A binder for this site had to satisfy two kinds of chemistry side by side. The target, a bacterial PadR N-terminal domain-containing transcription regulator, presented helices bearing tyrosine, proline and glycine next to a loop rich in lysine and arginine. Covering such a surface means burying nonpolar rings while replacing the water around charges and backbone groups. Every structure and outcome below was computed, and none came from a binding measurement.

Target sequence: MANEKKLDCVILGLLNHEDLTGYEIKKRIDTVLKYFWGASYGSIYPTLSNLVDRGLAIKREDTESKRKKQIYTITEDGRNYLKNWLTLPVEKDEIRFETLLKVFFGGGQDTEYTLSHIEAFQSKTEKELSALLEYKKTLKSCLNEDDAHKYYLLTVKFGIKTYHAYLSWCKKSKKILRKSED

Starting minibinder, 92 residues: MSDLEILYEEIKEMLKEAIKDPNVDMDDVIKLEMKVYKYAKSSDNDDQIRKFIRLLEEIKKQDDGSDEDFQFIIDSMLEFLRARLRRNRRRR

This is the structural model for those sequences.
């Protein structure tokens, strides 16, 4: 129930900026939200259908596209719903790292297994940091016209600092484990 | 024909037609995705779930990939079904 409400407002927040298809919503989540909001994408079209049924969004056909794509637009009721949700206290922030679980409990295993988990985490983090640095460039170069870009930059700066901290931890932890092998 | 076999044939017919005909309405494809979502929420018939997965994987291979919304809908259906299989295995 709480997670469904959050996905509603993620989608409405994206639609408040521009009209989008379900695929374009997915792309925005993958590029601009993924570093702090990981979610299964399987619920996007069910959630969009529910938002339309509730009058929080409307859909229309894009007559210029193959298969008459469905484009979604936030309604005034949708904007009011989003505004209300934004005023509510944060209920929960969740952080779960399977990498850290396997490191925490890794003492009984061959050190190479723990090193491999840290290496995989480092590689993923480097890839995500590179993407986020590119997004930062886009936000800075594009437009002073949209006040929303200022708020987007706040979350991007958080992500960049976080990924740098992860990489620093990876480097230091591998040094510790490799010295232990001696 | 059971309700599940009817849904299977409906998905097969519609999605294979969508590959061939650019005039197939995306709203009809979305309606099928909604039916798969509903089915995947409660099904414990792993053999039937795997049949749906194989069908969707075949359709995805036959499609040329040029329509990103169509590809995303197929991927969403696959995600629903694969997640249900994982939940069903944990009960064992």
């Amino acid at each position: 129930m709480a997670n469904e409400k959050k996905l509603d407002c993620v989608i409405l927040g994206l639609l408040n900026h521009e009209d989008l298809t379900g695929y374009e919503i997915k792309k925005r989540i993958d590029t601009v939200l993924k570093y702090f909001w990981g979610a299964s994408y399987g619920s996007i079209y069910p959630t969009l259908s529910n938002l339309v049924d509730r009058g929080l969004a409307i859909k229309r056909e894009d007559t210029e596209s193959k298969r008459k794509k469905q484009i979604y637009t936030i309604t005034e009721d949708g904007r009011n719903y989003l505004k209300n949700w934004l005023t509510l206290p944060v209920e929960k922030d969740e952080i779960r790292f399977e990498t850290l679980l396997k490191v925490f409990f890794g003492g009984g295993q061959d050190t190479e297994y723990t090193l491999s988990h840290i290496e995989a985490f480092q590689s993923k983090t480097e890839k995500e940091l590179s993407a986020l640095l590119e997004y930062k460039k886009t936000l800075k170069s594009c437009l002073n016209e949209d006040d929303a870009h200022k708020y987007y930059l706040l979350t991007v700066k958080f992500g960049i600092k976080t990924y740098h901290a992860y990489l620093s931890w990876c480097k230091k932890s591998k040094k510790i484990l490799r010295k232990s092998e001696d | 024909m059971s309700d599940l076999e009817i849904l299977y044939e409906e998905i097969k017919e519609m999605l294979k037609e969508a590959i061939k005909d650019p005039n197939v309405d995306m709203d009809d494809v979305i309606k099928l995705e909604m039916k798969v979502y509903k089915y995947a929420k409660s099904s414990d018939n792993d053999d039937q779930i795997r049949k749906f997965i194989r069908l969707l994987e075949e359709i995805k291979k036959q499609d040329d990939g040029s329509d990103e919304d169509f590809q995303f809908i197929i991927d969403s259906m696959l995600e629903f079904l694969r997640a249900r299989l994982r939940r069903n295995r944990r009960r064992r």

## Candidate 1: M26W+D63W

M26W+D63W ranked lower than the starting design, which was the first running best. Binder Met26, in helix 2, had rested against target Arg67 and shared a backbone hydrogen bond with it, while binder loop residue Asp63 had grazed the same arginine. With both tryptophans, no reliable binding arrangement emerged. Crowding was a plausible cause, though neither mutation could be blamed individually.

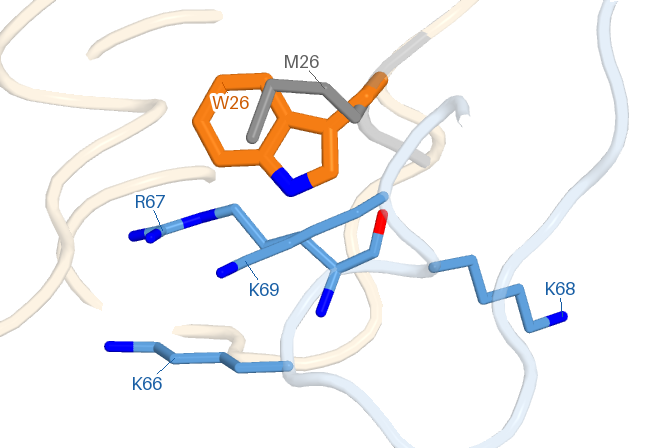
M26W is overlaid on the earlier pose, with the old side chain gray, the new one orange, and target Lys66, Arg67, Lys68 and Lys69 blue. Throughout, dashed lines are the polar contacts of just the one model drawn; only those that persist from model to model count as bonds in the text.

## Candidate 2: F72Y+F80Y

F72Y+F80Y left predicted affinity about level and was not kept. In binder helix 4, Phe72 had nestled among target Gly22, Tyr23, Lys26, Tyr41, Ile44 and Tyr45, and Phe80 had covered target Gly42 and Pro46. With the hydroxyls added, the binder shifted: its Tyr72 lay against target Tyr23 and Lys27, and its Tyr80 found no lasting partner. New contacts from binder Met26 to target Lys68 and Lys69 may have helped offset the losses.

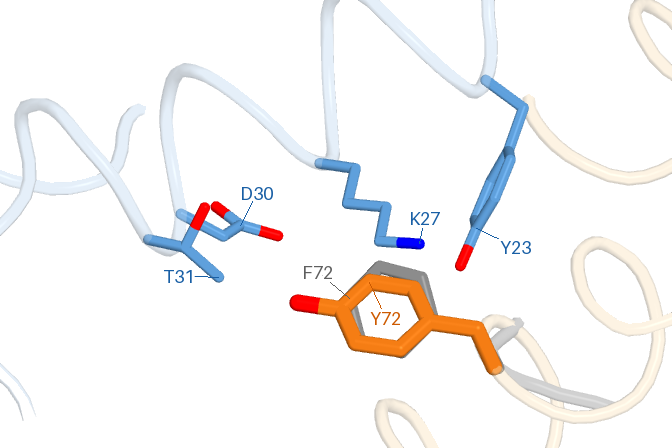
F72Y is shown near target Tyr23, Lys27, Asp30 and Thr31, with the old binder overlaid on the new pose.

## Candidate 3: I73A

I73A ranked about the same as the running best, which stayed in place. Binder Ile73, in helix 4, had leaned on target Tyr45, whereas the alanine met target Tyr23 in a shifted pose. Binder Asp27 lost its salt bridge to target Lys59, while binder Met26 gained contacts with target Lys68 and Lys69, apparently an even trade.

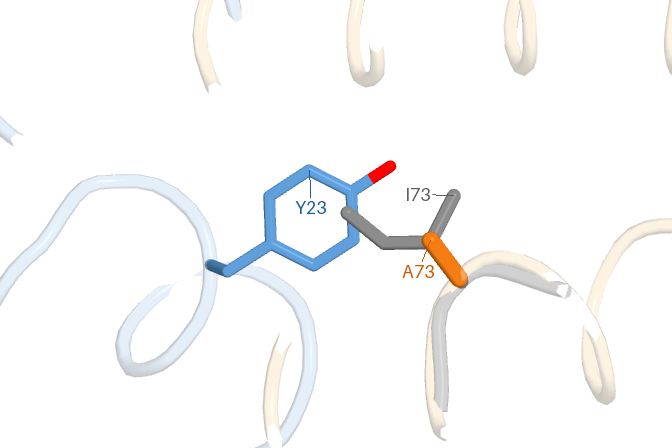
I73A appears beside target Tyr23, with the old binder overlaid on the new pose.

## Candidate 4: D69L

D69L was predicted to destabilize the complex. Binder Asp69, in helix 4, had hydrogen-bonded to target Thr21 and the backbone of target Tyr23, and had formed a salt bridge with target Lys69. A leucine side chain can do none of this, which probably explained why the candidate could not be placed with confidence.

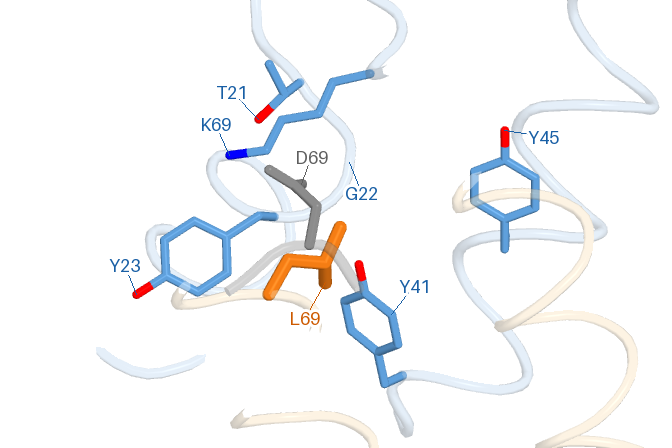
D69L is shown among target Thr21, Gly22, Tyr23, Tyr41, Tyr45 and Lys69.

## Candidate 5: E68D

Predicted affinity fell with E68D. Binder Glu68, in helix 4, had lain against target Tyr23, and the aspartate version had no well-defined pose. Because the charge was conserved, the result suggested that reach mattered: a side chain one methylene shorter may have met the tyrosine less well.

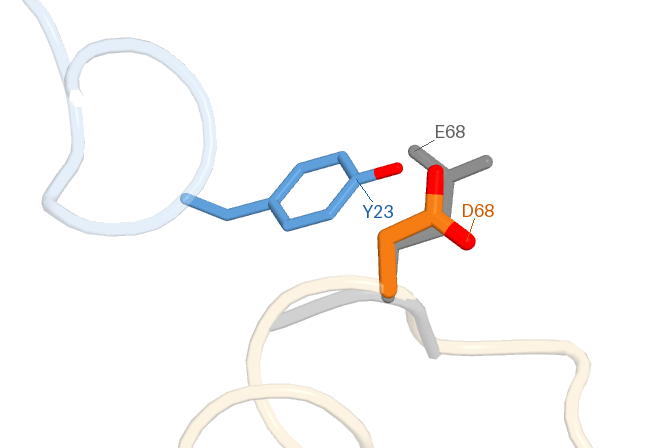
E68D is overlaid on the earlier pose beside target Tyr23.

## Candidate 6: D69R

D69R was computed to be unfavorable. It put a long, positive side chain where the binder's aspartate had paired with target Lys69 and hydrogen-bonded to target Thr21 and Tyr23. No dependable pose was found, plausibly because of both charge repulsion and bulk.

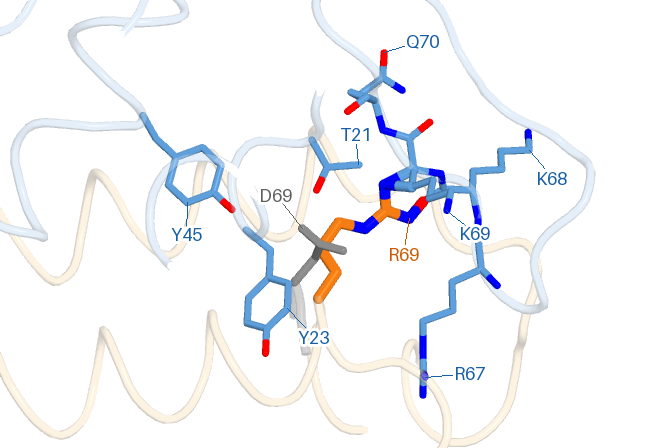
D69R appears with target Thr21, Tyr23, Tyr45 and the stretch from Arg67 to Gln70.

## Candidate 7: I19W

I19W ranked lower than the running best. Binder Ile19, in helix 1, had only brushed target Arg67, yet tryptophan left the binder's placement uncertain. So faint a contact did not explain the result.

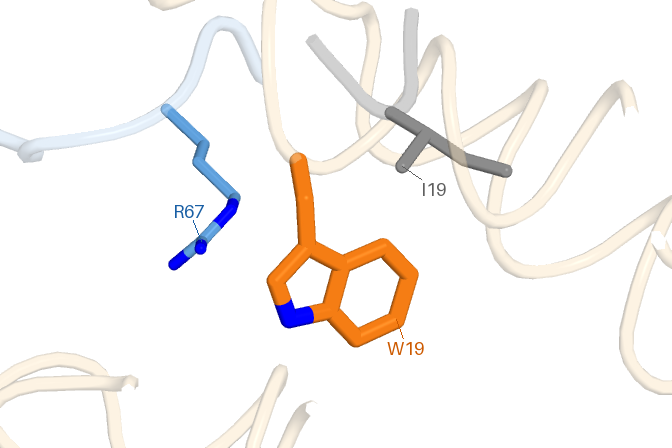
I19W is shown near target Arg67.

## Candidate 8: V24A

With V24A, predicted affinity fell. Binder Val24 had made only marginal contact with target Arg67, and the alanine version gave no trustworthy pose. The valine may have helped shape its own loop, just ahead of helix 2, but the interface contacts offered little explanation.

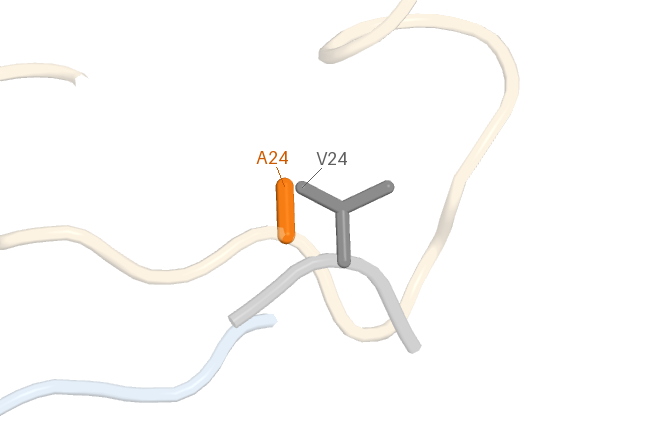
V24A is shown with no target residue near enough to draw.

## Candidate 9: D69N

D69N was predicted to destabilize the complex. Asparagine kept roughly the shape of binder Asp69 but removed the charge facing target Thr21, Tyr23 and Lys69, and the pose became uncertain. Taken with the leucine and arginine results, this suggested that the position needed a carboxylate and that polarity alone was insufficient.

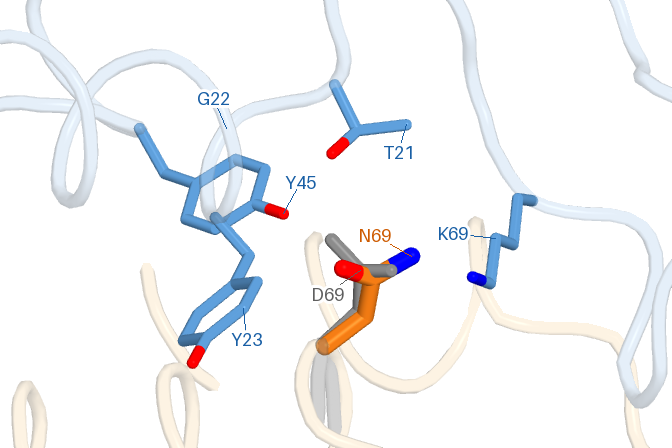
D69N is overlaid on the earlier pose among target Thr21, Gly22, Tyr23, Tyr45 and Lys69.

## Candidate 10: D27S+F72M

D27S+F72M ranked lower. Binder Asp27, in helix 2, had formed a salt bridge with target Lys59 and touched target Gln70, while binder Phe72 had filled the patch lined by target Tyr23, Tyr41 and Tyr45. No clear binding mode remained. The lost charge, the exchange of a rigid ring for a flexible chain, or both could have been responsible.

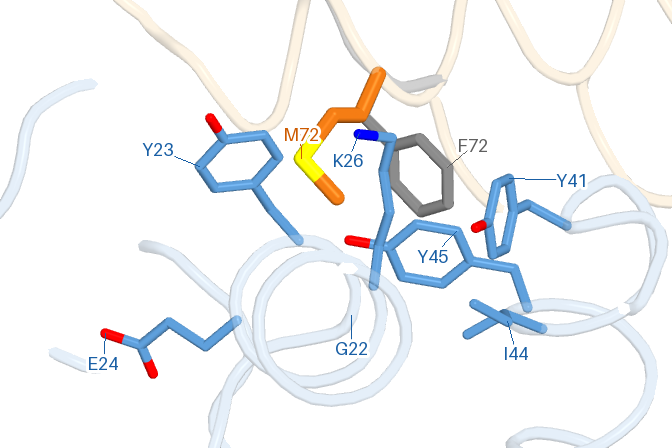
F72M is overlaid on the earlier pose among target residues including Tyr23, Lys26, Tyr41, Ile44 and Tyr45.

## Candidate 11: F70D

F70D was computed to be unfavorable. Binder Phe70, in helix 4, had pressed against target Arg67. Although aspartate can pair with arginine, this candidate had no reliable pose. The ring may have offered a broad supporting surface that a small acid could not replace.

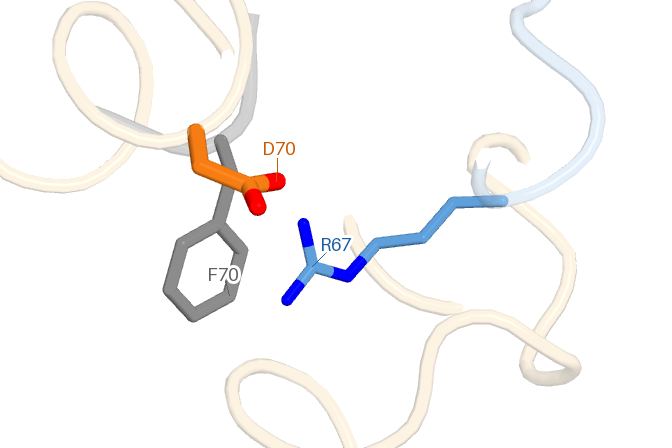
F70D is overlaid on the earlier pose next to target Arg67.

## Candidate 12: I30S

Predicted affinity fell with I30S, so the starting design remained the running best. Binder Ile30, in helix 2, had fitted against target Tyr45 and Gln70. With serine the complex was poorly defined, probably because a small polar side chain left that space unfilled.

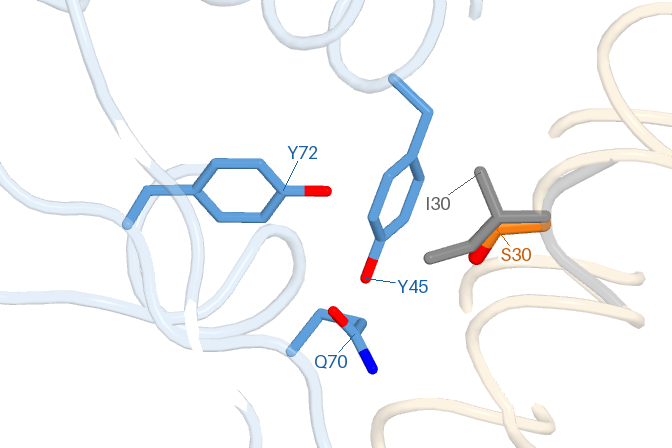
I30S is overlaid on the earlier pose near target Tyr45, Gln70 and Tyr72.

## Candidate 13: E33N

E33N ranked far higher and became the running best. Binder Glu33, in helix 2, had skimmed target Gly42, Tyr45 and Pro46, and asparagine touched the latter two just as lightly. Elsewhere, binder Ser76 gained a hydrogen bond to the backbone of target Gly42. These modest changes did not fully explain so large a gain. One possibility was that the neutral amide avoided the cost of partly burying an unpaired charge.

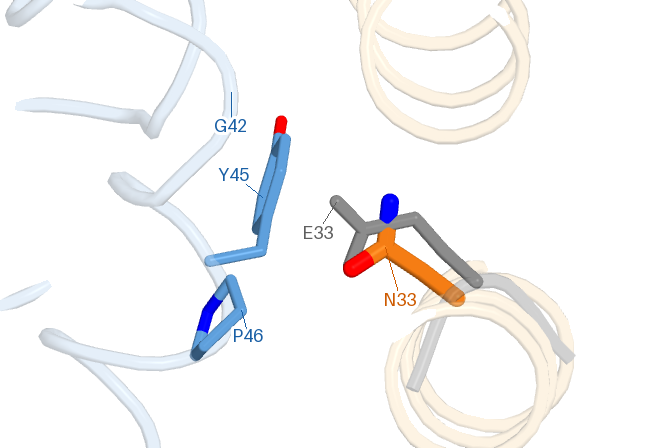
E33N is shown with target Gly42, Tyr45 and Pro46.

## Candidate 14: D27L

D27L, added to the E33N design, was predicted to destabilize the complex severely. Leucine could not reproduce binder Asp27's salt bridge to target Lys59, and no convincing pose emerged. This agreed with candidate 10 in suggesting that an acid suited the position, although candidate 3 had kept the aspartate and tolerated losing the bridge in a shifted pose.

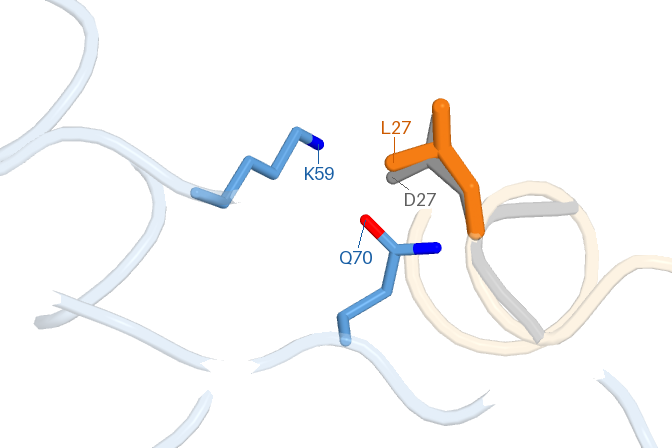
D27L is overlaid on the earlier pose beside target Lys59 and Gln70.

## Candidate 15: E79P

E79P was computed to be roughly neutral and was not carried forward. In the running best, binder Glu79 in helix 4 only grazed target Gly42, and proline made no consistent contact. Binder Asp69 and Ser76 lost hydrogen bonds to the target backbone, while binder Asn33 settled against target Tyr45. Proline usually strains a helix, and the contacts did not make clear why it was tolerated.

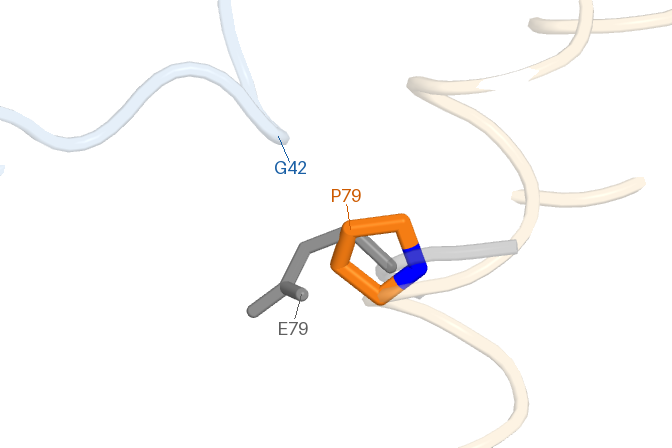
E79P is shown near target Gly42.

## Candidate 16: D69E

Predicted affinity rose with D69E, which joined E33N in the running best. Binder Glu69 kept the hydrogen bonds to target Thr21 and the Tyr23 backbone, and added others to target Tyr45 and the Gly22 backbone. Its salt bridge to target Lys69 disappeared, as did one between binder Asp63 and target Arg67. The longer side chain seemed to seat the carboxylate better among hydrogen-bond donors, suggesting that this network mattered more than pairing with the lysine.

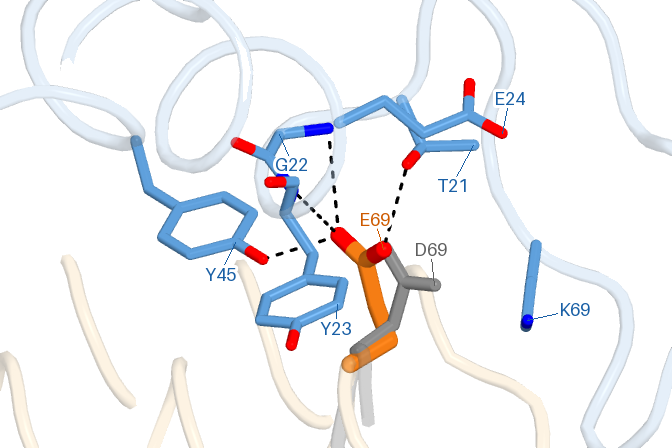
D69E appears among target Thr21, Gly22, Tyr23, Glu24, Tyr45 and Lys69.

## Candidate 17: I73A+F80N

I73A+F80N was predicted to stabilize the complex, and both mutations were kept. Binder Ala73 still contacted target Tyr45. Binder Asn80 gave up the phenylalanine's contact with target Pro46 but stayed against target Gly42 and hydrogen-bonded to its backbone. Binder Asp63 regained its salt bridge to target Arg67, while binder Pro22 and Asp27 lost some contacts. I73A alone had been neutral, but in a different background, so the gain could be assigned only to the pair.

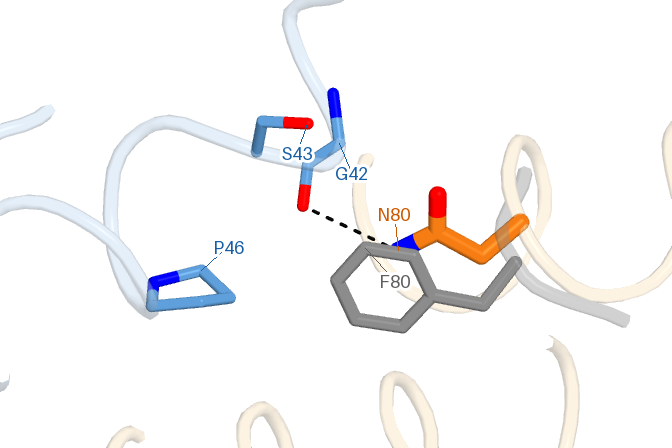
F80N is shown with target Gly42, Ser43 and Pro46.

## Candidate 18: S76G

S76G ranked about level with the running best and was not adopted. Binder Ser76, in helix 4, had lightly touched target Tyr41, Gly42 and Tyr45, of which glycine brushed only Gly42. Binder Glu69 gained packing against target Thr21 but lost its bond to the target Gly22 backbone, and binder Asn33 and Met34 lost some packing. The serine side chain appeared to contribute little in this background.

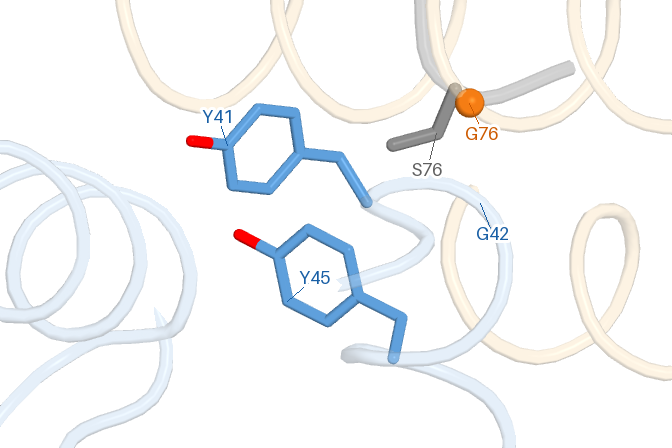
S76G is shown near target Tyr41, Gly42 and Tyr45.

## The overall best design

The best design carried E33N+D69E+I73A+F80N. It ranked far higher than the start, and its interface was predicted with confidence.

Final sequence: MSDLEILYEEIKEMLKEAIKDPNVDMDDVIKLNMKVYKYAKSSDNDDQIRKFIRLLEEIKKQDDGSDEEFQFAIDSMLENLRARLRRNRRRR

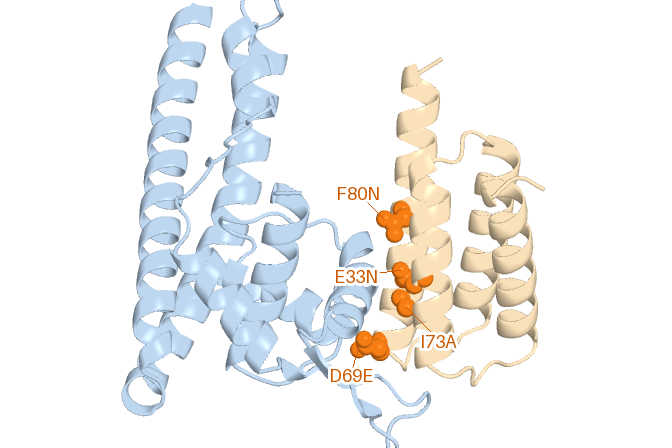
The whole final complex is shown with the target pale blue, the binder pale orange, and the side chains that differ from the start as orange spheres.

## What the predictions favored

Binder helices 2 and 4 carried most of the interface. The predictions favored a carboxylate at binder position 69, preferably glutamate, facing target Thr21, Tyr45 and the backbone of Gly22 and Tyr23. They also favored binder Asp27 opposite target Lys59, and the full length of binder Glu68 against target Tyr23. Near target Gly42 and Pro46, they preferred neutral asparagine at binder position 33 and, together with alanine at 73, at position 80.

Nonpolar packing came from binder Ile30 on target Tyr45, binder Phe72 among the target tyrosines, and binder Met34 and Tyr37, neither of them varied, on target Pro46. Target Arg67 was held by binder Met26 and Phe70, the binder's loop acids Asp63 and Asp67, and backbone hydrogen bonds. Binder positions 76 and 79 tolerated the mutations tried.

On the binder, the predictions argued against removing the acid at 27 or 69, shortening 24 or 68, placing small polar residues at 30 or 70, and introducing tryptophan near the target's basic loop, whether at 19 or at 26 and 63 together.